User: The target is the transcription elongation factor GreA from unclassified Candidatus Saccharibacteria, possibly just one domain of it: MQGSNNIYLTPTGFQNLKAKCNRLYKERIALGRELEAVKEPGRQVENHSYTVARNRALQIETHMEQINHTLQNAVLIKKPKQKHTVKHGSTVKLKNGHDIKQFTLAGSVEADPTNGYLSDQSPVGKQLLDARVGDTVYIGNGKVAAYTVLSIG

The starting minibinder is: SKSVEELKKEVRELAKEIKKHQGIYSSDRVEEFLEKMDKNEDMTEEKKIKELEELIETMKLMLP

Backbone model:
Amino acid sequence: MQGSNNIYLTPTGFQNLKAKCNRLYKERIALGRELEAVKEPGRQVENHSYTVARNRALQIETHMEQINHTLQNAVLIKKPKQKHTVKHGSTVKLKNGHDIKQFTLAGSVEADPTNGYLSDQSPVGKQLLDARVGDTVYIGNGKVAAYTVLSIG
Amino acid sequence: SKSVEELKKEVRELAKEIKKHQGIYSSDRVEEFLEKMDKNEDMTEEKKIKELEELIETMKLMLP
């Protein structure tokens, strides 16, 4: 099951996560200076500003750890040279009667239903991986529907 | 029959459910989509409903 633990990312997605991590790092540095300014010895009243800043710093550290874990375990999606089977990065058309839908198979980090990017971890995404034109995928969210793979691009 | 606001609520609930199953799924893109829809003065309510219904259908594919 080692292949199922990979985090598939496009090269653009990889760079976007790196940029996000760098922005978080800069925010953490600025927040550290703010915390130093409030943390004077003697009389210190725990106030809303200090608590908010400290909690944000902890969130930033957690986010940076998650991003670094993702980057360390990333497998870069390359445009498939063959179009006989669905791979990460493939765009597929699915048909059920007159209903035709187009989706792109993506890693979970880049899943975006507003743009038709389906997660490789979703039930439909798992069925699509390695599928061929003519194969059927089943929709089981409380109902049974069947879509046929029309094309792989 | 459902209003734009009812459909937006359903979208947000589906985003929560997808996050439970996929862990690192971010709903930021869904919120950006909803914000762009609210700012689009050229889009009729009927078109907003259709786009939200299509989005909901797609999001349900991402659930068990």

Where do they meet?

Advisor: Binder helices 2 and 3 surround the target's loop from Val109 to Thr114, especially Pro113. Helix 3 also covers a hydrophobic patch at target Phe103, Val124 and Ile139. All structures here are computed, and every statement about binding rests on a prediction for the interface, not a measurement.

User: Each trial mutates the binder and is compared with the parent, the best design so far. What happens with Leu55 to Val plus Leu61 to Gly?

Advisor: The pair is predicted to weaken binding greatly. In the parent, Leu55 rests against target Pro113 and Thr114, and Leu61 covers the hydrophobic patch. The variant cannot be placed reliably, so lost hydrophobic bulk is only a plausible cause.

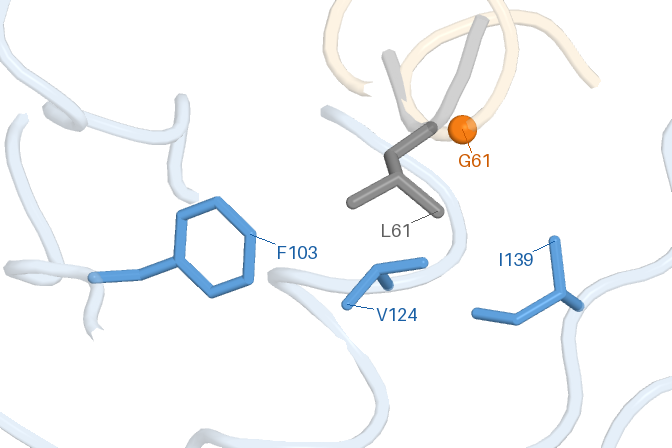
Leu61 to Gly, overlaid on the parent's pose by target Phe103, Val124 and Ile139, with the old side chain gray, the new orange and the target blue. These views use one predicted model apiece and draw its polar contacts as dashes; the text counts only contacts that most of the models share.

User: And Leu55 to Ala alone?

Advisor: This is predicted to weaken binding. The pose is again uncertain, but alanine is probably too short to replace leucine against target Pro113 and Thr114.

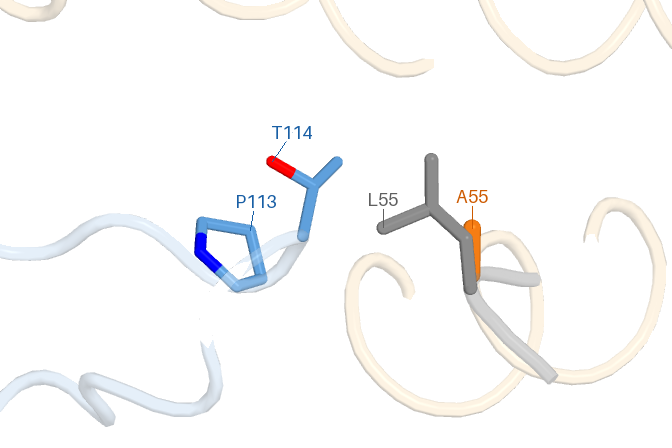
Leu55 to Ala by target Pro113 and Thr114.

User: What about Met62 to His, also in helix 3?

Advisor: Predicted binding weakens. Histidine keeps methionine's contacts with target Pro113 and Leu118, and binder Arg29 gains a salt bridge to Asp112, so the contacts don't explain it. A polar ring may suit these nonpolar neighbors less well.

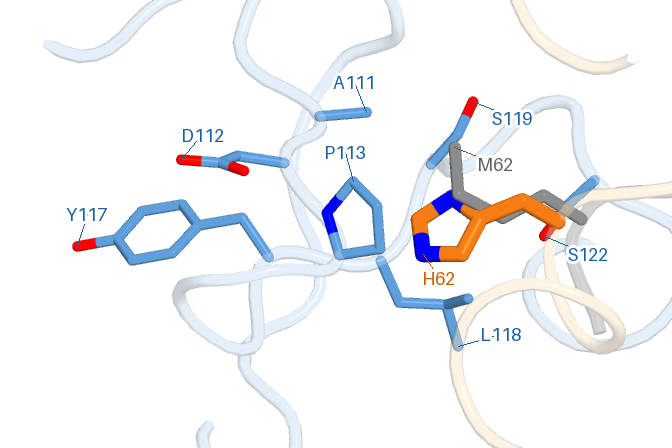
Met62 to His near target Pro113 and Leu118.

User: Ile24 to Glu with Glu57 to Asp?

Advisor: Predicted binding stays about the same, and the parent remains. Glu24, in helix 2, touches target Val109 as isoleucine does. The shorter Asp57 loses the salt bridge to target Lys101, but also escapes the like charge of Asp99, which may compensate.

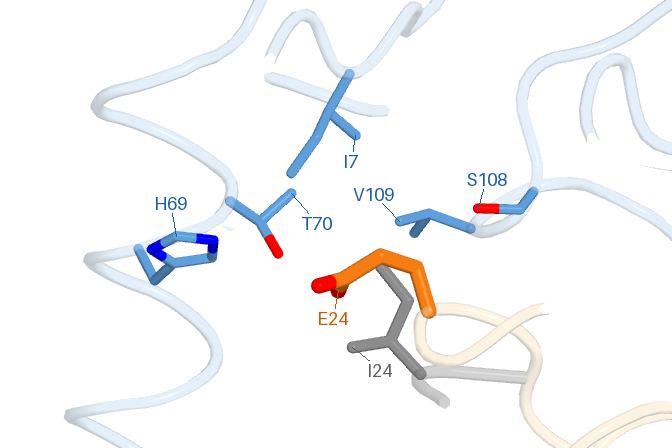
Ile24 to Glu near target Ser108 and Val109.

User: How does Tyr25 to Glu fare?

Advisor: It is predicted to strengthen binding, and becomes the parent. Tyrosine lies against target Ala111, whereas glutamate forms a salt bridge with Lys20, hydrogen-bonds to His63 and touches Leu17 and Val109. Its acidic tip and nonpolar stem seem to match this mixed surface. Binder Ile24 moves from Val109 to His63, and Ser26 now hydrogen-bonds to the Ala111 backbone.

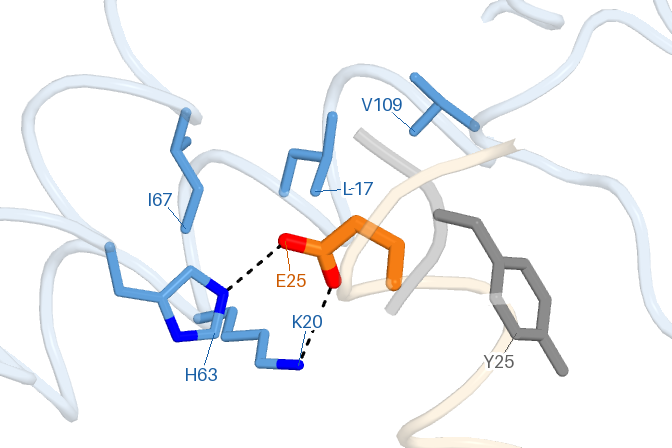
Tyr25 to Glu among target Leu17, Lys20, His63 and Val109, with the old binder overlaid on the new pose.

User: Ile24 to Leu together with Met62 to Leu?

Advisor: Together they are predicted to weaken binding sharply. Position 24 leaves target His63 and only grazes Gln66, while Leu62 keeps methionine's partners. Binder Glu25 loses its hydrogen bond to His63, and Arg29 its bond to the Val109 backbone. Either mutation could be responsible.

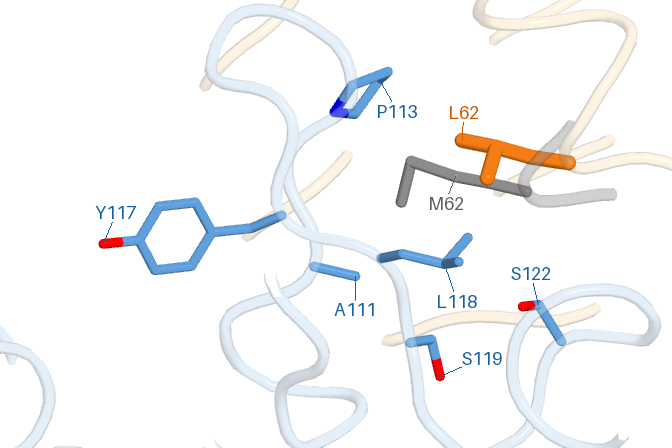
Met62 to Leu near target Pro113 and Leu118.

User: Ile24 to Phe?

Advisor: Binding is predicted to weaken substantially. The ring keeps target His63 and adds Gln66 and Ile67, but binder Glu25 loses Val109 and Ser26 loses Ala111. The extra bulk may pull helix 2 off the target loop in this setting.

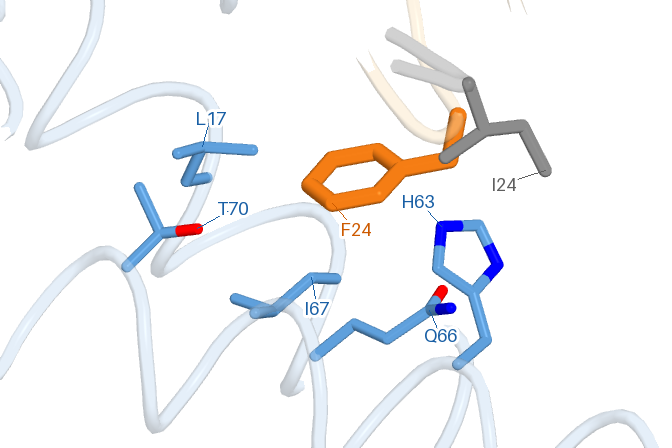
Ile24 to Phe by target His63, Gln66 and Ile67.

User: And Gln22 to Tyr along with Ile24 to Phe?

Advisor: This combination is predicted to strengthen binding, and both mutations carry forward. In helix 1, glutamine's hydrogen bond to target Ser119 gives way to a tyrosine ring spread over Ser108, Ser119, Gln121 and Ser122. Phe24 now lies along Gln59, Thr62, His63 and Gln66, and its backbone hydrogen-bonds to Gln66. Tyr22 is the only difference from the previous trial, so it may help seat Phe24, though its effect alone is unknown.

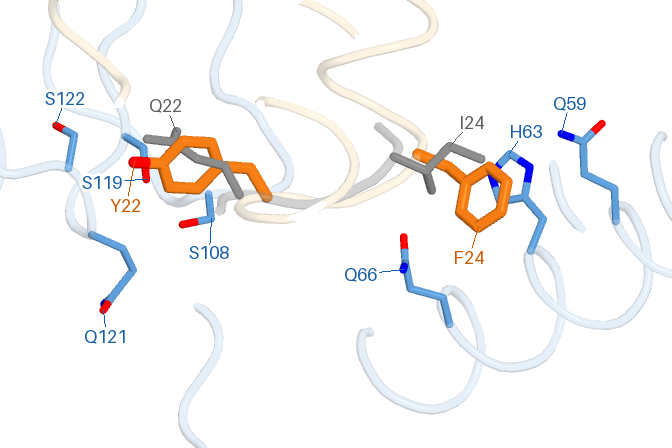
Gln22 to Tyr and Ile24 to Phe, with target Gln59, His63, Gln66, Ser119 and Gln121.

User: Ser26 to Ala plus Leu61 to Ile?

Advisor: The pair is predicted to strengthen binding, making a new parent. Ala26 trades serine's hydrogen bonds to the target Ser108 and Ala111 backbones for a nonpolar contact with Ala111. Ile61 keeps Phe103 and Ile139 and adds Lys101 and Val124. A snugger fit is plausible, but the credit cannot be divided.

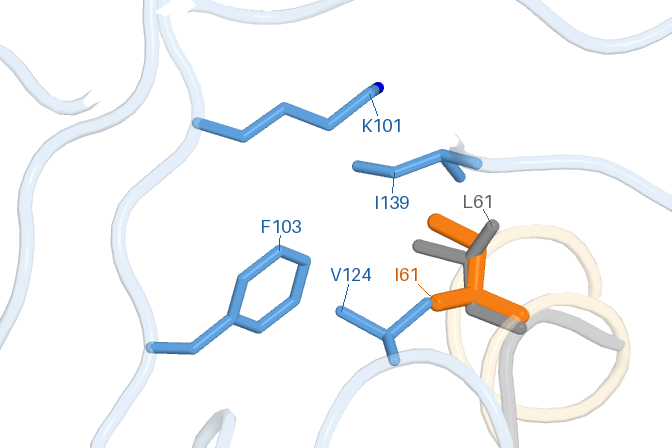
Leu61 to Ile among target Lys101, Phe103, Val124 and Ile139.

User: Thr58 to Ile, in the same helix?

Advisor: Predicted binding is essentially unchanged, so threonine stays. Both residues touch target Pro113, and isoleucine also reaches Phe103, without evident benefit.

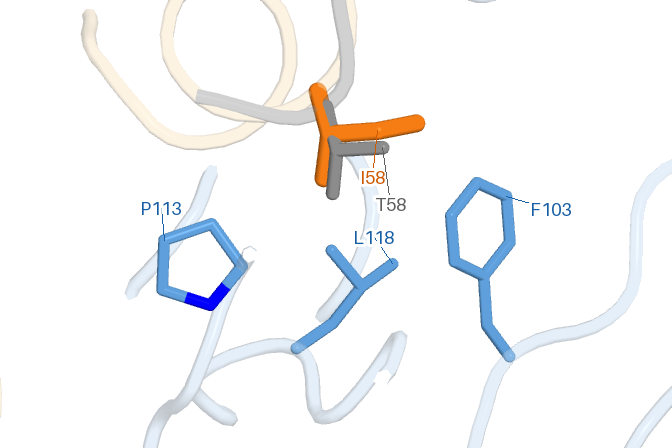
Thr58 to Ile by target Phe103 and Pro113.

User: Lys19 to Ser, in helix 1?

Advisor: That is predicted to weaken binding. Lysine only brushes target Gln59, and serine has no lasting contact. Binder Ala26 also loses Ala111, so the effect may be indirect, perhaps because serine supports a helix less well.

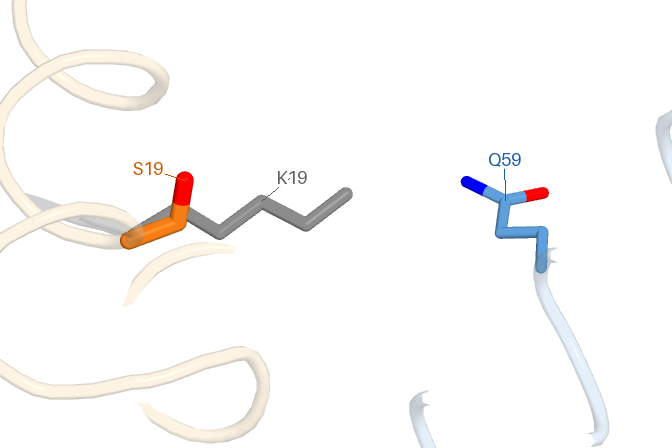
Lys19 to Ser near target Gln59.

User: Gly23 to Glu with Glu57 to Ile?

Advisor: They are predicted to weaken binding considerably. Gly23, in the loop before helix 2, skims target Gln66, whereas glutamate meets Val109. Binder Phe24 loses Thr62 and its bond to Gln66, and Glu25 loses Leu17. Ile57 touches Lys101 without a salt bridge. That bridge seemed dispensable earlier, so a disturbed loop is a reasonable but unproven explanation.

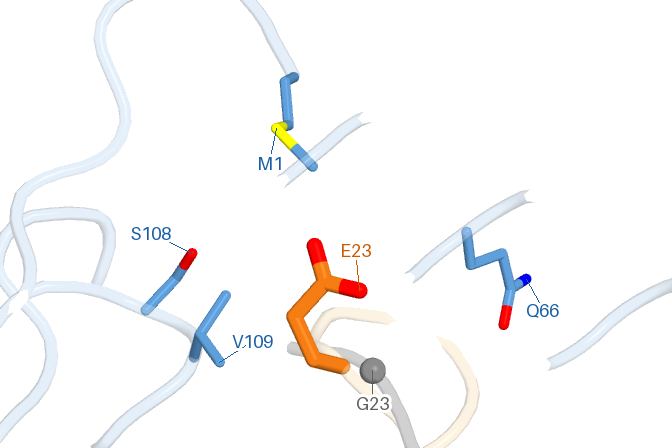
Gly23 to Glu near target Gln66 and Val109.

User: Glu25 to Trp and Leu55 to Met?

Advisor: Here the mutations are predicted to weaken binding greatly. Tryptophan keeps target Leu17 and Val109 and adds Glu110, but loses the Lys20 salt bridge and His63 hydrogen bond. Met55 retains leucine's partners. The lost polar pairing is the likelier cause, though the two are not separated.

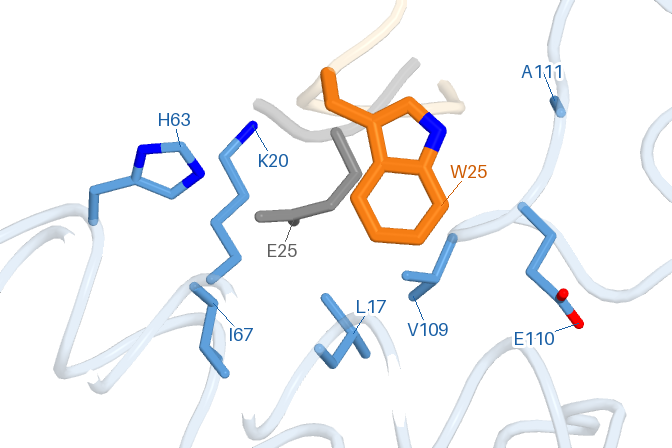
Glu25 to Trp among target Leu17, Lys20, His63 and Val109.

User: What does Ala26 to Glu do?

Advisor: It is predicted to weaken binding severely. Alanine sits against target Ala111, while glutamate finds no stable partner. Binder Val30 loses Pro113, and Phe24 its bond to Gln66. A long, charged side chain probably fits poorly so close to the loop.

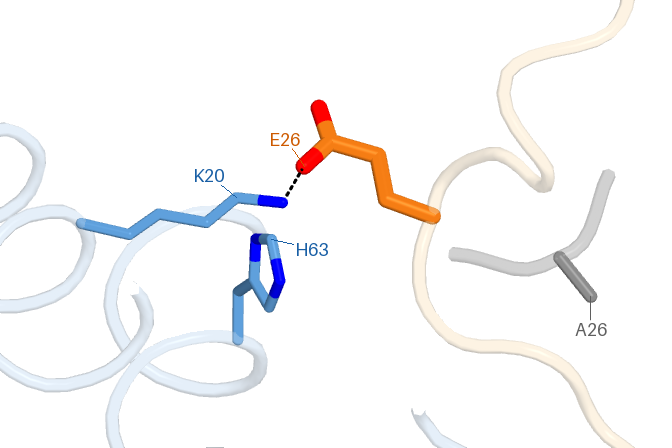
Ala26 to Glu with target Lys20 and His63, the old binder overlaid on the new pose.

User: Phe33 to Leu plus Leu63 to Ala?

Advisor: Predicted binding weakens markedly. Position 33, in helix 2, still touches target Thr114, and position 63, in the binder's tail, still grazes Pro123. Farther away, binder Phe24 loses Thr62 and Gln66. The mutated residues' own contacts don't explain this.

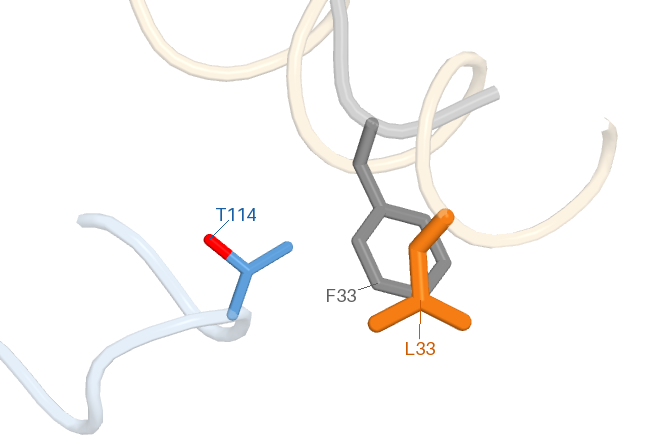
Phe33 to Leu by target Thr114.

User: Glu25 to Asp?

Advisor: The mutation is predicted to weaken binding drastically. Aspartate holds none of glutamate's contacts with target Leu17, Lys20, His63 and Val109, and binder Tyr22 and Phe24 shift. The charge is the same, so reach appears to matter.

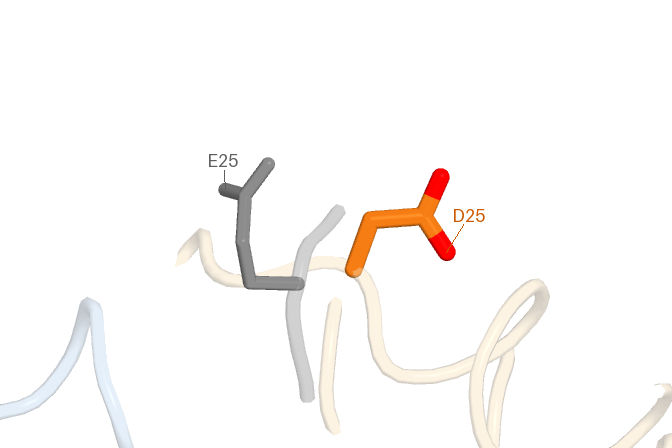
Glu25 to Asp, with the old binder overlaid on the new pose and no target residue close enough to draw.

User: Ala26 to Thr with Arg29 to Asp?

Advisor: These are predicted to weaken binding greatly. Thr26 swaps contact with target Ala111 for a hydrogen bond to the Val109 backbone. Arg29 hydrogen-bonds to the Val109 and Ala111 backbones and lies along Glu110 and Asp112; aspartate loses this and brings a like charge near Asp112. Repulsion likely contributes, though Thr26 may too.

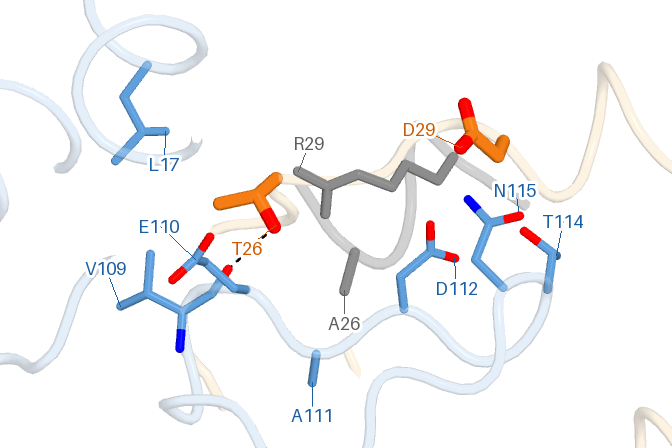
Arg29 to Asp and Ala26 to Thr by target Val109, Glu110, Ala111 and Asp112.

User: Which design is best overall?

Advisor: The one carrying Tyr22, Phe24, Glu25, Ala26 and Ile61. Its interface is confidently modelled, and it is predicted to bind far more strongly than the start: SKSVEELKKEVRELAKEIKKHYGFEASDRVEEFLEKMDKNEDMTEEKKIKELEELIETMKIMLP

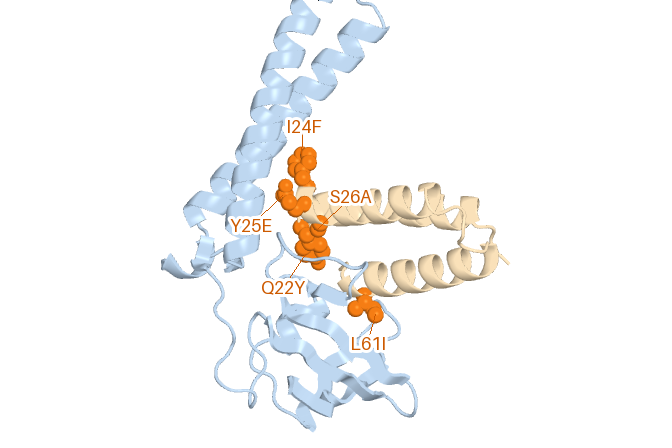
The final complex, with the target pale blue, the binder pale orange and side chains that differ from the start as orange spheres.

User: So what does this target want from a binder?

Advisor: The predictions favor glutamate at binder position 25, long enough to reach target Lys20 and His63, with Asp28 also pairing with Lys20. They favor Tyr22 and Phe24 together, a small residue at 26 and arginine at 29 along the acidic loop. Val30, Leu55, Thr58, Met59 and Met62 enclose target Pro113 with largely nonpolar surface, Phe33 meets Thr114, and Ile61 covers the Phe103 patch. Positions 57 and 58 appear more forgiving.

They disfavor shortening Lys19, Glu25 or Leu55, histidine at 62, glutamate at 26, and Phe24 without Tyr22. Evidence from paired mutations also cautions against replacing Gly23, removing bulk at 61 or putting an acid at 29.